How can a small protein grip a largely helical surface where aromatic and aliphatic side chains sit among amides, hydroxyls and positive charges? It must cover the greasy groups without leaving the polar ones short of partners. That is the problem posed by this site on a bacterial GIY-YIG nuclease family protein.

Target sequence: MDSARKKELKNAYKSKPVTGGICCIRCSGNQRLLIKATEDIESLRNRFNFAMVTKTCPDPSMRDEWAKYGGESFSFEVLEEIRKGEDQTEKEFSDDINDLYTMWLEKCQQCDLR

Starting 80-residue minibinder: NEAYYGYVIEEEQIGNYKYYYSWEAENGKAEIALAVFDLETDKWYPSRLYFEAESLEEVEALVEEKAEALAEEVIAKIEQ

Computed backbone of the complex, before any changes:
Amino acid sequence: MDSARKKELKNAYKSKPVTGGICCIRCSGNQRLLIKATEDIESLRNRFNFAMVTKTCPDPSMRDEWAKYGGESFSFEVLEEIRKGEDQTEKEFSDDINDLYTMWLEKCQQCDLR
Amino acid sequence: NEAYYGYVIEEEQIGNYKYYYSWEAENGKAEIALAVFDLETDKWYPSRLYFEAESLEEVEALVEEKAEALAEEVIAKIEQ
Repeated sequence: MDSARKKELKNAYKSKPVTGGICCIRCSGNQRLLIKATEDIESLRNRFNFAMVTKTCPDPSMRDEWAKYGGESFSFEVLEEIRKGEDQTEKEFSDDINDLYTMWLEKCQQCDLR
Repeated sequence: NEAYYGYVIEEEQIGNYKYYYSWEAENGKAEIALAVFDLETDKWYPSRLYFEAESLEEVEALVEEKAEALAEEVIAKIEQ
């Protein structure tokens, strides 16, 4: 399938309701939380599920934990959801998510989060 | 030799299936990690493909085509 066809299929989904928010990936071996902001929680969750079933590290910043503790130590959690408004621009939605991300980083107060 | 890390997760749909893949390349070797998700059964089917390439540019030129072919192979096996 060529690249132009793939782009057409992706564009067919752009009118779907979008739920963004703040998620985390947890490593139970050392209790590290990686806080992640996303404009599409379903997409991020599926990327995590993909990583688990293929036994690949779910995020480059957690390669050390992956090597040390293994894939069974990793889990995915949704911390907070935010839906994009009908009249909201992509930038306004992204800005709201970034504000929420900053709040969660401060709330967790973990200096090792990246 | 080049040491590269590519982390590209694409979501594509073929009929009642989606597939996801990522890749990385190091020292003239490339690896695609792929999984097919069956929308009807909610089951995941992982697969991998290794190939050699002379450069990162060659890997990037081939990875999409090879991922699609691998996904189609997995789907064919599911439907056997």

All structures and changes in binding described here are computed predictions, not experimental observations. Each step alters the working design, the best binder so far, and residues belong to the binder unless marked as the target's.

## Step 1: Neighbours on strand 2

Q: Tyr20 hydrogen-bonds to target Asn46 and lies against target Phe50, which Tyr21 only grazes. What do Y20F and Y21R do?

A: The predicted effect is negative. Phe20 keeps the packing but cannot form the hydrogen bond, and the binder shifts. The missing hydroxyl is a plausible cause, though Arg21 may contribute.

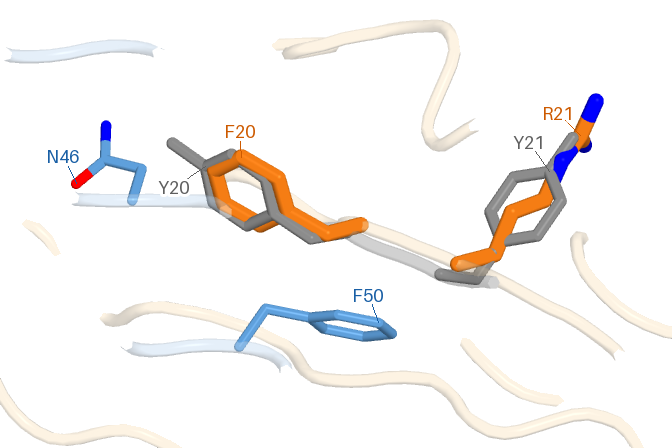
Y20F and Y21R near target Asn46 and Phe50, with the old binder overlaid on the new pose (old side chains gray, new orange, target residues blue). Here and below, any dashes link polar atoms that lie close in one sampled model; some don't hold up in repeat predictions, and the text doesn't count them.

## Step 2: Two larger side chains

Q: Ala33, on strand 3, touches target Thr54. What if A33I accompanies Y20W, which replaces the tyrosine bonded to target Asn46?

A: The predicted effect is about neutral. Trp20 keeps the packing without the bond, while Ile33 also reaches target Thr56. The added surface may offset the loss.

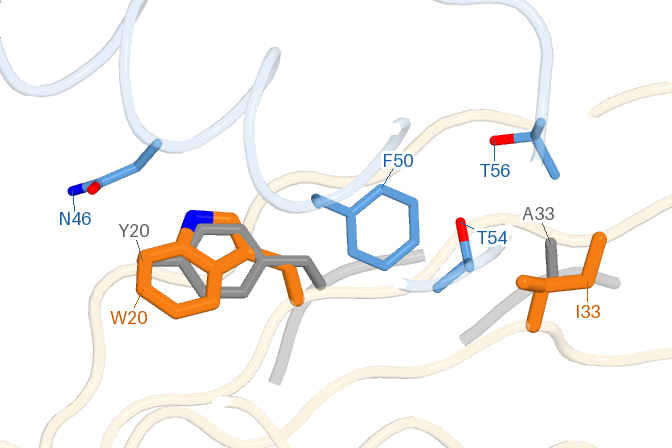
Y20W and A33I with target Asn46, Phe50, Thr54 and Thr56.

## Step 3: A ring in the loop

Q: Loop residue Ile9 rests on target Arg47 and Phe50, its backbone hydrogen-bonded to that arginine. Helical Leu62 has no steady target contact. How do I9F and L62Q fare?

A: Predicted stability hardly changes. Neither new residue holds a target contact, so the contacts do not explain why losing Ile9 costs so little.

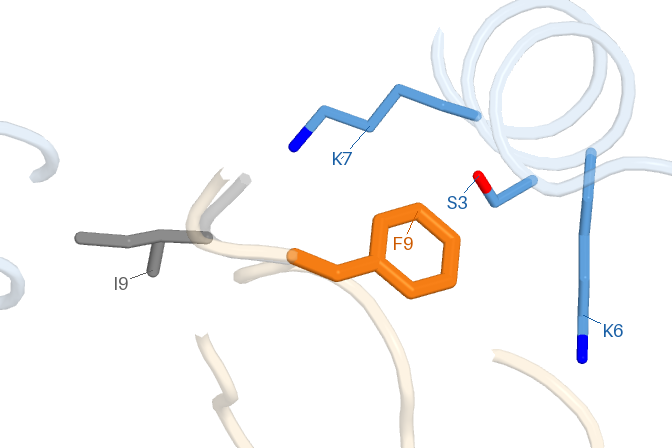
I9F with target Ser3, Lys6 and Lys7, the old binder overlaid on the new pose.

## Step 4: Moving a tyrosine

Q: Loop residue Tyr5 brushes target Arg63, and Ile9 meets target Arg47 and Phe50. What about Y5E with I9Y?

A: The predicted effect is roughly neutral. Glu5 makes no lasting contact, while Tyr9 keeps both packing partners and bonds to the backbone of target Arg47. Position 9 seems tolerant of rings.

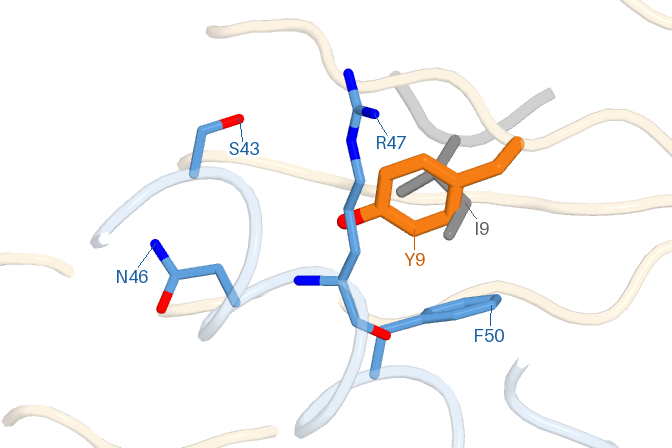
I9Y among target Ser43, Asn46, Arg47 and Phe50.

## Step 5: Strands 3 and 4

Q: Arg48, on strand 4, hydrogen-bonds to the backbone of target Thr54, and Leu34 skims target Phe50 and Thr54. What follows from L34T and R48I?

A: The pair is predicted to destabilize the complex. Thr34 remains marginal, and Ile48, with no side-chain donor, loses contact. The lost bond probably matters, although neither substitution is tested alone.

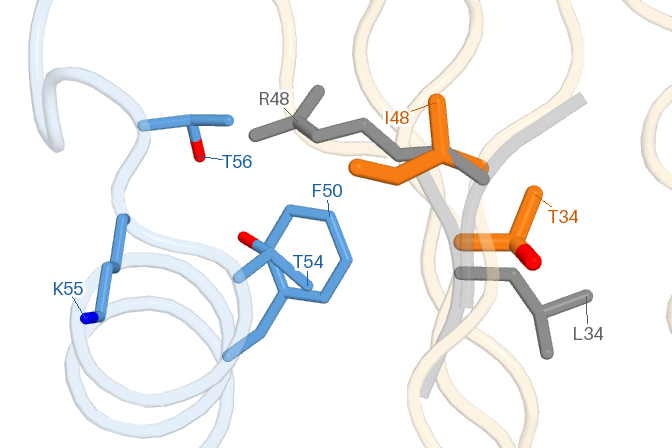
L34T and R48I near target Phe50, Thr54, Lys55 and Thr56.

## Step 6: Polar groups on the sheet

Q: Tyr20 and Ala35 both touch target Phe50, while Glu11 has no steady partner. How does the complex respond to E11Q, Y20Q and A35E?

A: The predicted effect is strongly negative, and no reliable pose emerges. Removing a ring and adding a carboxylate beside the target's phenyl group may spoil its nonpolar surroundings.

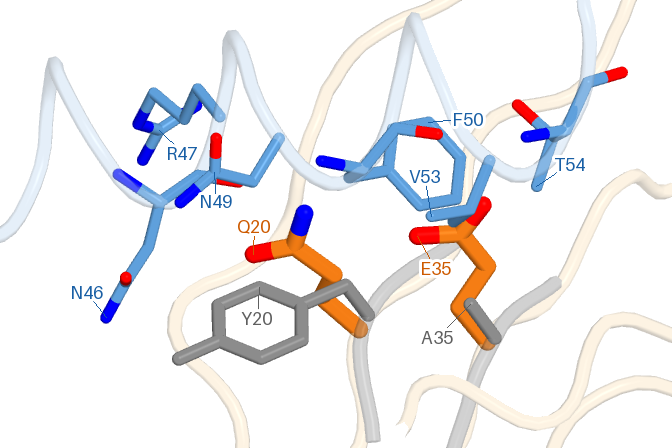
Y20Q and A35E laid onto the earlier pose, near target Asn46, Phe50 and Thr54.

## Step 7: An acid and a hydroxyl

Q: Glu12, on strand 1, touches target Lys6 and forms a salt bridge with target Lys10. Tyr20 bonds to target Asn46. What do E12D and Y20F bring?

A: They are predicted to destabilize the complex. In a shifted pose, the shorter Asp12 holds neither lysine and Phe20 lacks the hydrogen bond. Either loss could be responsible.

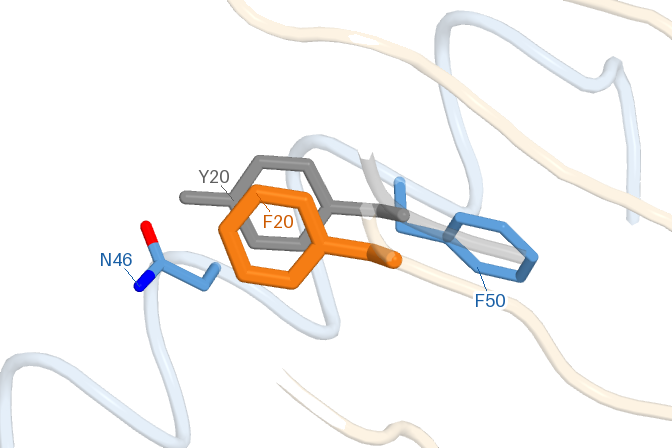
Y20F beside target Asn46 and Phe50.

## Step 8: Loop positions 4 and 9

Q: Tyr4 has no steady target contact, whereas Ile9 engages target Arg47 and Phe50. Where do Y4E and I9V lead?

A: The predicted effect is positive, and both enter the working design. Val9 keeps the same interactions and Glu4 adds none, so contacts leave the gain unexplained. Extra negative charge might suit this lysine-rich site.

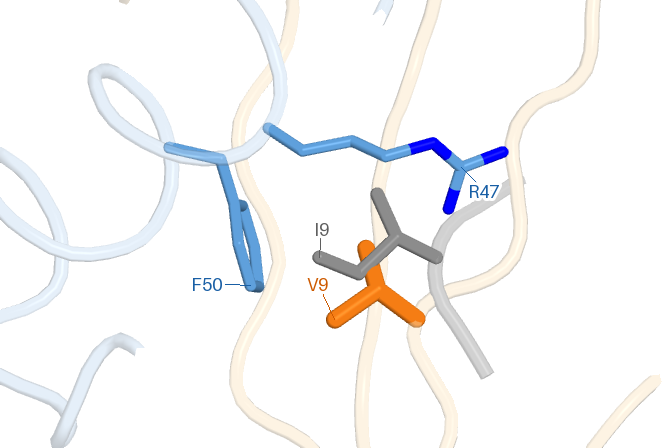
I9V against target Arg47 and Phe50.

## Step 9: Aromatics on the sheet

Q: Ser22, on strand 2, touches target Phe50, and Arg48 bonds to the backbone of target Thr54. What happens with S22F and R48Y?

A: This variant is predicted to destabilize the complex greatly. Phe22 contacts target Asn46, Arg47 and Phe50, but the binder moves, Tyr48 disengages, and Val9 and Tyr20 lose their hydrogen bonds. The new ring at 22 may crowd out those polar interactions.

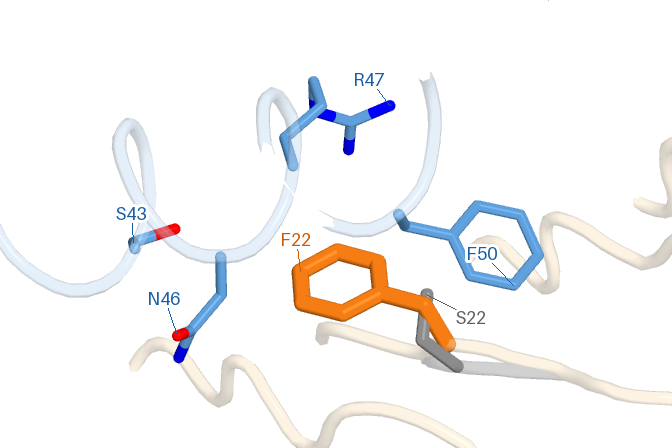
S22F with target Ser43, Asn46, Arg47 and Phe50, the old binder overlaid on the new pose.

## Step 10: Loop and sheet together

Q: Loop residue Tyr7 now bonds to the backbone of target Cys57 and leans on target Pro60. Ser22 touches target Phe50, and Leu34 does so faintly. What of Y7D, S22Q and L34F?

A: Together they are predicted to stabilize the complex, and all three are kept. Asp7 leaves the interface, Gln22 still meets target Phe50, and Phe34 stays peripheral. The binder resettles, with Val8 replacing Val9 at target Arg47 and Phe50, and Glu10 replacing Glu11 at target Ser43. This arrangement may fit better, but no single substitution can be credited.

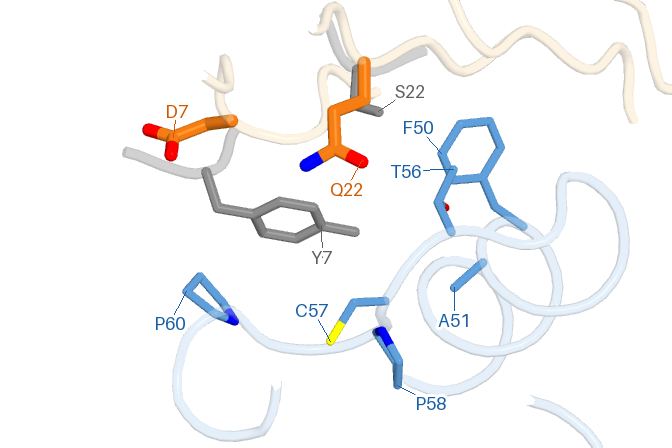
Y7D and S22Q with target Phe50, Cys57, Pro58 and Pro60.

## Step 11: Positions 21 and 22

Q: Gln22 lies against target Phe50, which Tyr21 scarcely reaches. How do Y21R and Q22N turn out?

A: Their predicted effect is negative. Both positions keep similar contacts, and the shifted binder even gains a bond from Arg48 to the backbone of target Lys55. The contacts offer no clear cause, though Y21R also featured in step 1.

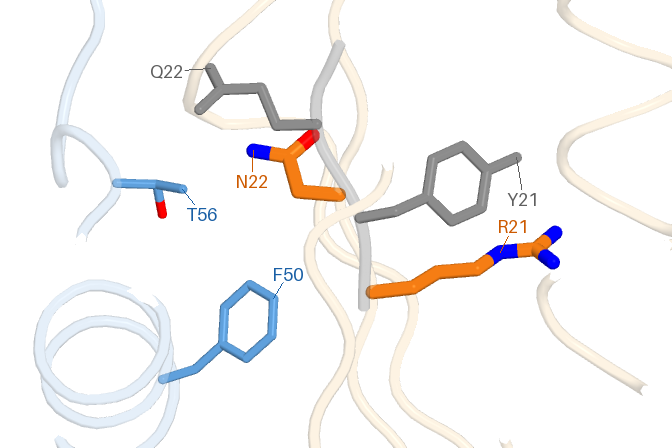
Q22N and Y21R near target Phe50 and Thr56.

## Step 12: Proline and phenylalanine

Q: Loop residue Glu10 hydrogen-bonds to target Ser43, and Tyr21 grazes target Phe50. What do E10P and Y21F do?

A: They are predicted to destabilize the complex severely. Pro10 loses contact and Phe21 stays marginal. As the pose changes, Val8 releases target Arg47 and Phe50, and Trp44 leaves target Asn46. These losses seem to outweigh a new contact between Ala33 and target Phe50.

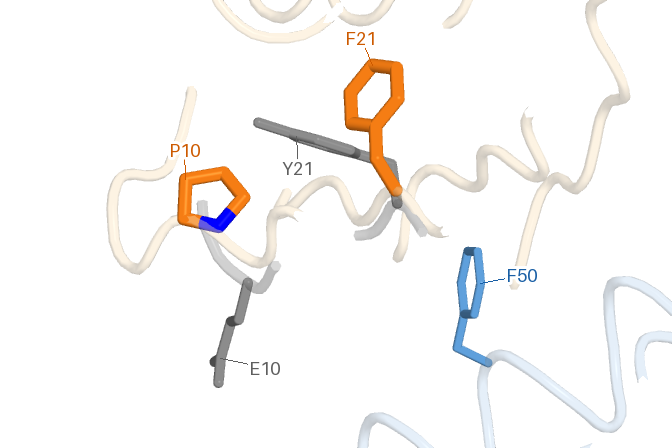
E10P and Y21F with target Phe50, the old binder overlaid on the new pose.

## Step 13: Two alanines on strand 3

Q: Ala33 sits against target Thr54, and Ala35 against target Phe50. What comes of A33Y and A35K?

A: The predicted effect is sharply negative, and the binder cannot be placed with confidence. As in step 6, a long, charged residue replaces Ala35, suggesting a tight nonpolar space, though Tyr33 may also interfere.

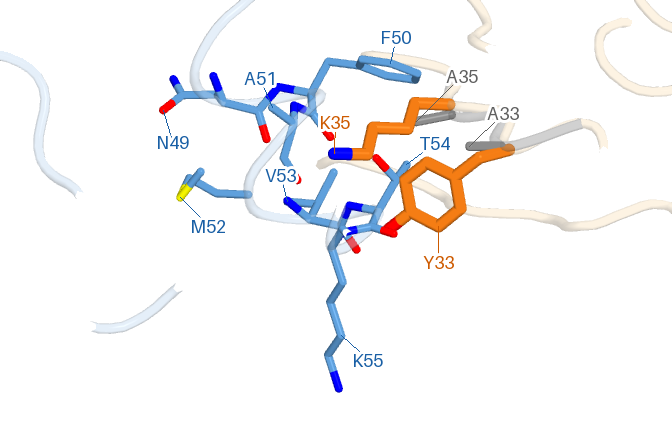
A35K and A33Y laid onto the earlier pose, near target Phe50, Val53 and Thr54.

## Step 14: Proline and glycine

Q: Glu10 bonds to target Ser43, while Asn16, in another loop, has no steady partner. How does E10P fare with N16G?

A: The predicted effect is positive, and the working design takes both. Pro10 lightly touches target Arg47, and Gly16 target Lys10. The binder shifts, and Val9 reclaims from Val8 the backbone bond to target Arg47 and the contact with target Phe50. Given step 12, proline's value appears to depend on its companion, and flexible glycine may help accommodate it.

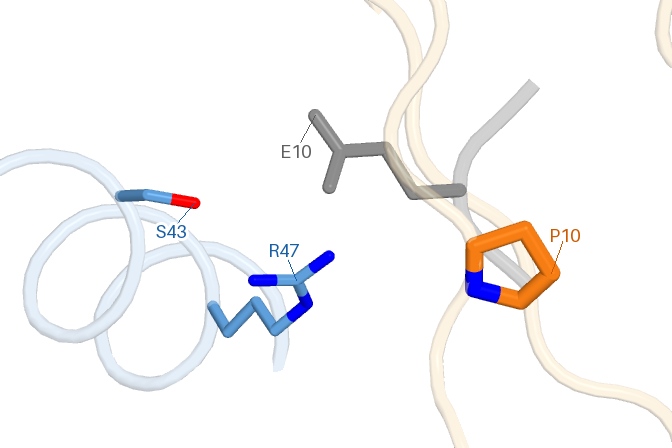
E10P beside target Ser43 and Arg47.

## Step 15: Glutamates at 5 and 43

Q: Neither Tyr5 nor Lys43, on strand 4, now holds a target contact. What do Y5E and K43E change?

A: They are predicted to destabilize the complex. The pose moves, but neither glutamate engages the target, so any cause is probably indirect.

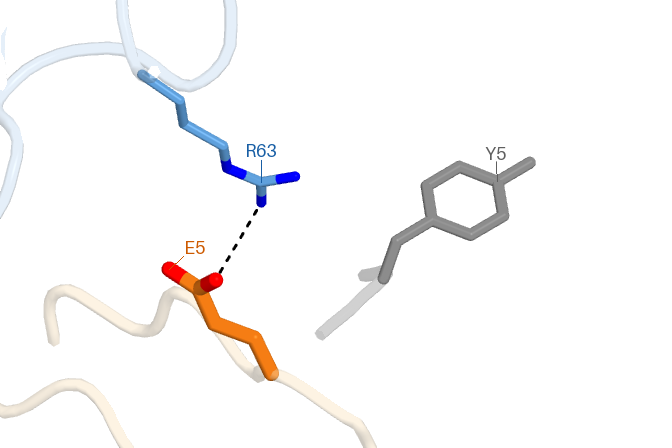
Y5E with target Arg63, the old binder overlaid on the new pose.

## Step 16: Glutamates at 3 and 5

Q: Loop residues Ala3 and Tyr5 both lack steady target contacts. What about A3E with Y5E?

A: Predicted stability is essentially unchanged. The binder shifts, and neither glutamate finds a partner. This hints that K43E drove the previous result, and that negative charge alone is no general remedy.

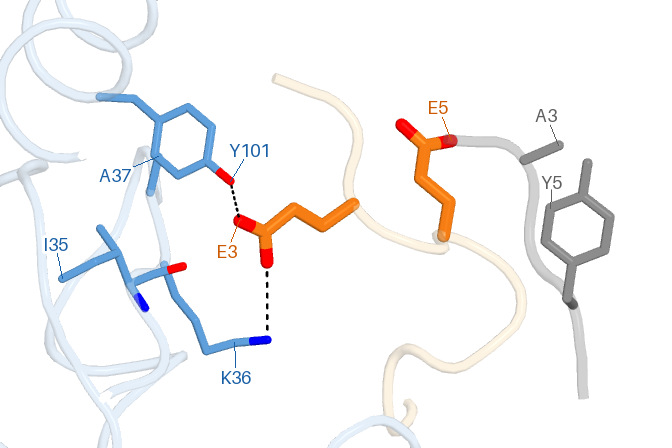
A3E and Y5E with target Ile35, Lys36, Ala37 and Tyr101, the old binder overlaid on the new pose.

## What this target wants

The best design comes from step 14. It carries Y4E, Y7D, I9V, E10P, N16G, S22Q and L34F, and is predicted to form a far more stable complex than the start, with a confidently modelled interface.

Final sequence: NEAEYGDVVPEEQIGGYKYYYQWEAENGKAEIAFAVFDLETDKWYPSRLYFEAESLEEVEALVEEKAEALAEEVIAKIEQ

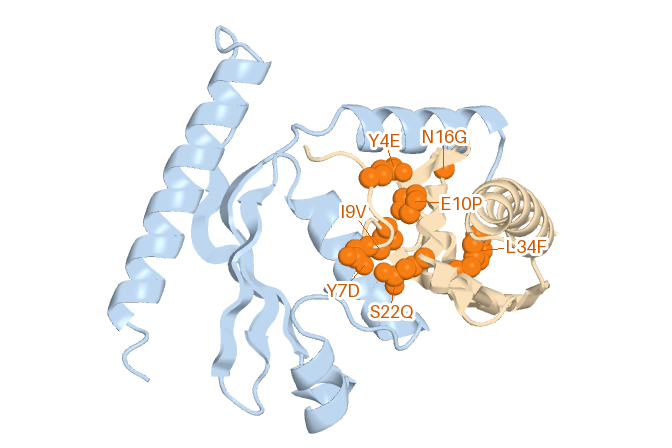
The final complex, with the target pale blue, the binder pale orange and side chains that differ from the start as orange spheres.

The predictions favor surrounding target Phe50 with Val9, Tyr20, Gln22, Ala35 and Trp44. That means a compact hydrophobic residue at 9, although rings are tolerated, an aromatic at 20, glutamine at 22 and a small nonpolar residue at 35. Ala33 covers target Thr54. Trp44 and Pro46 cover target Val53, and Leu39 meets target Tyr13, though these three are never varied.

Around this core, the favored design makes hydrogen bonds from Tyr20 to target Asn46, the Val9 backbone to target Arg47, Glu11 to target Ser43, and Arg48 to the backbone of target Thr54. The predictions disfavor variants with long charged residues at 35, phenylalanine at 20 or 22, arginine at 21, or a replacement for Arg48. Because the substitutions always come in groups, each of these preferences remains an inference.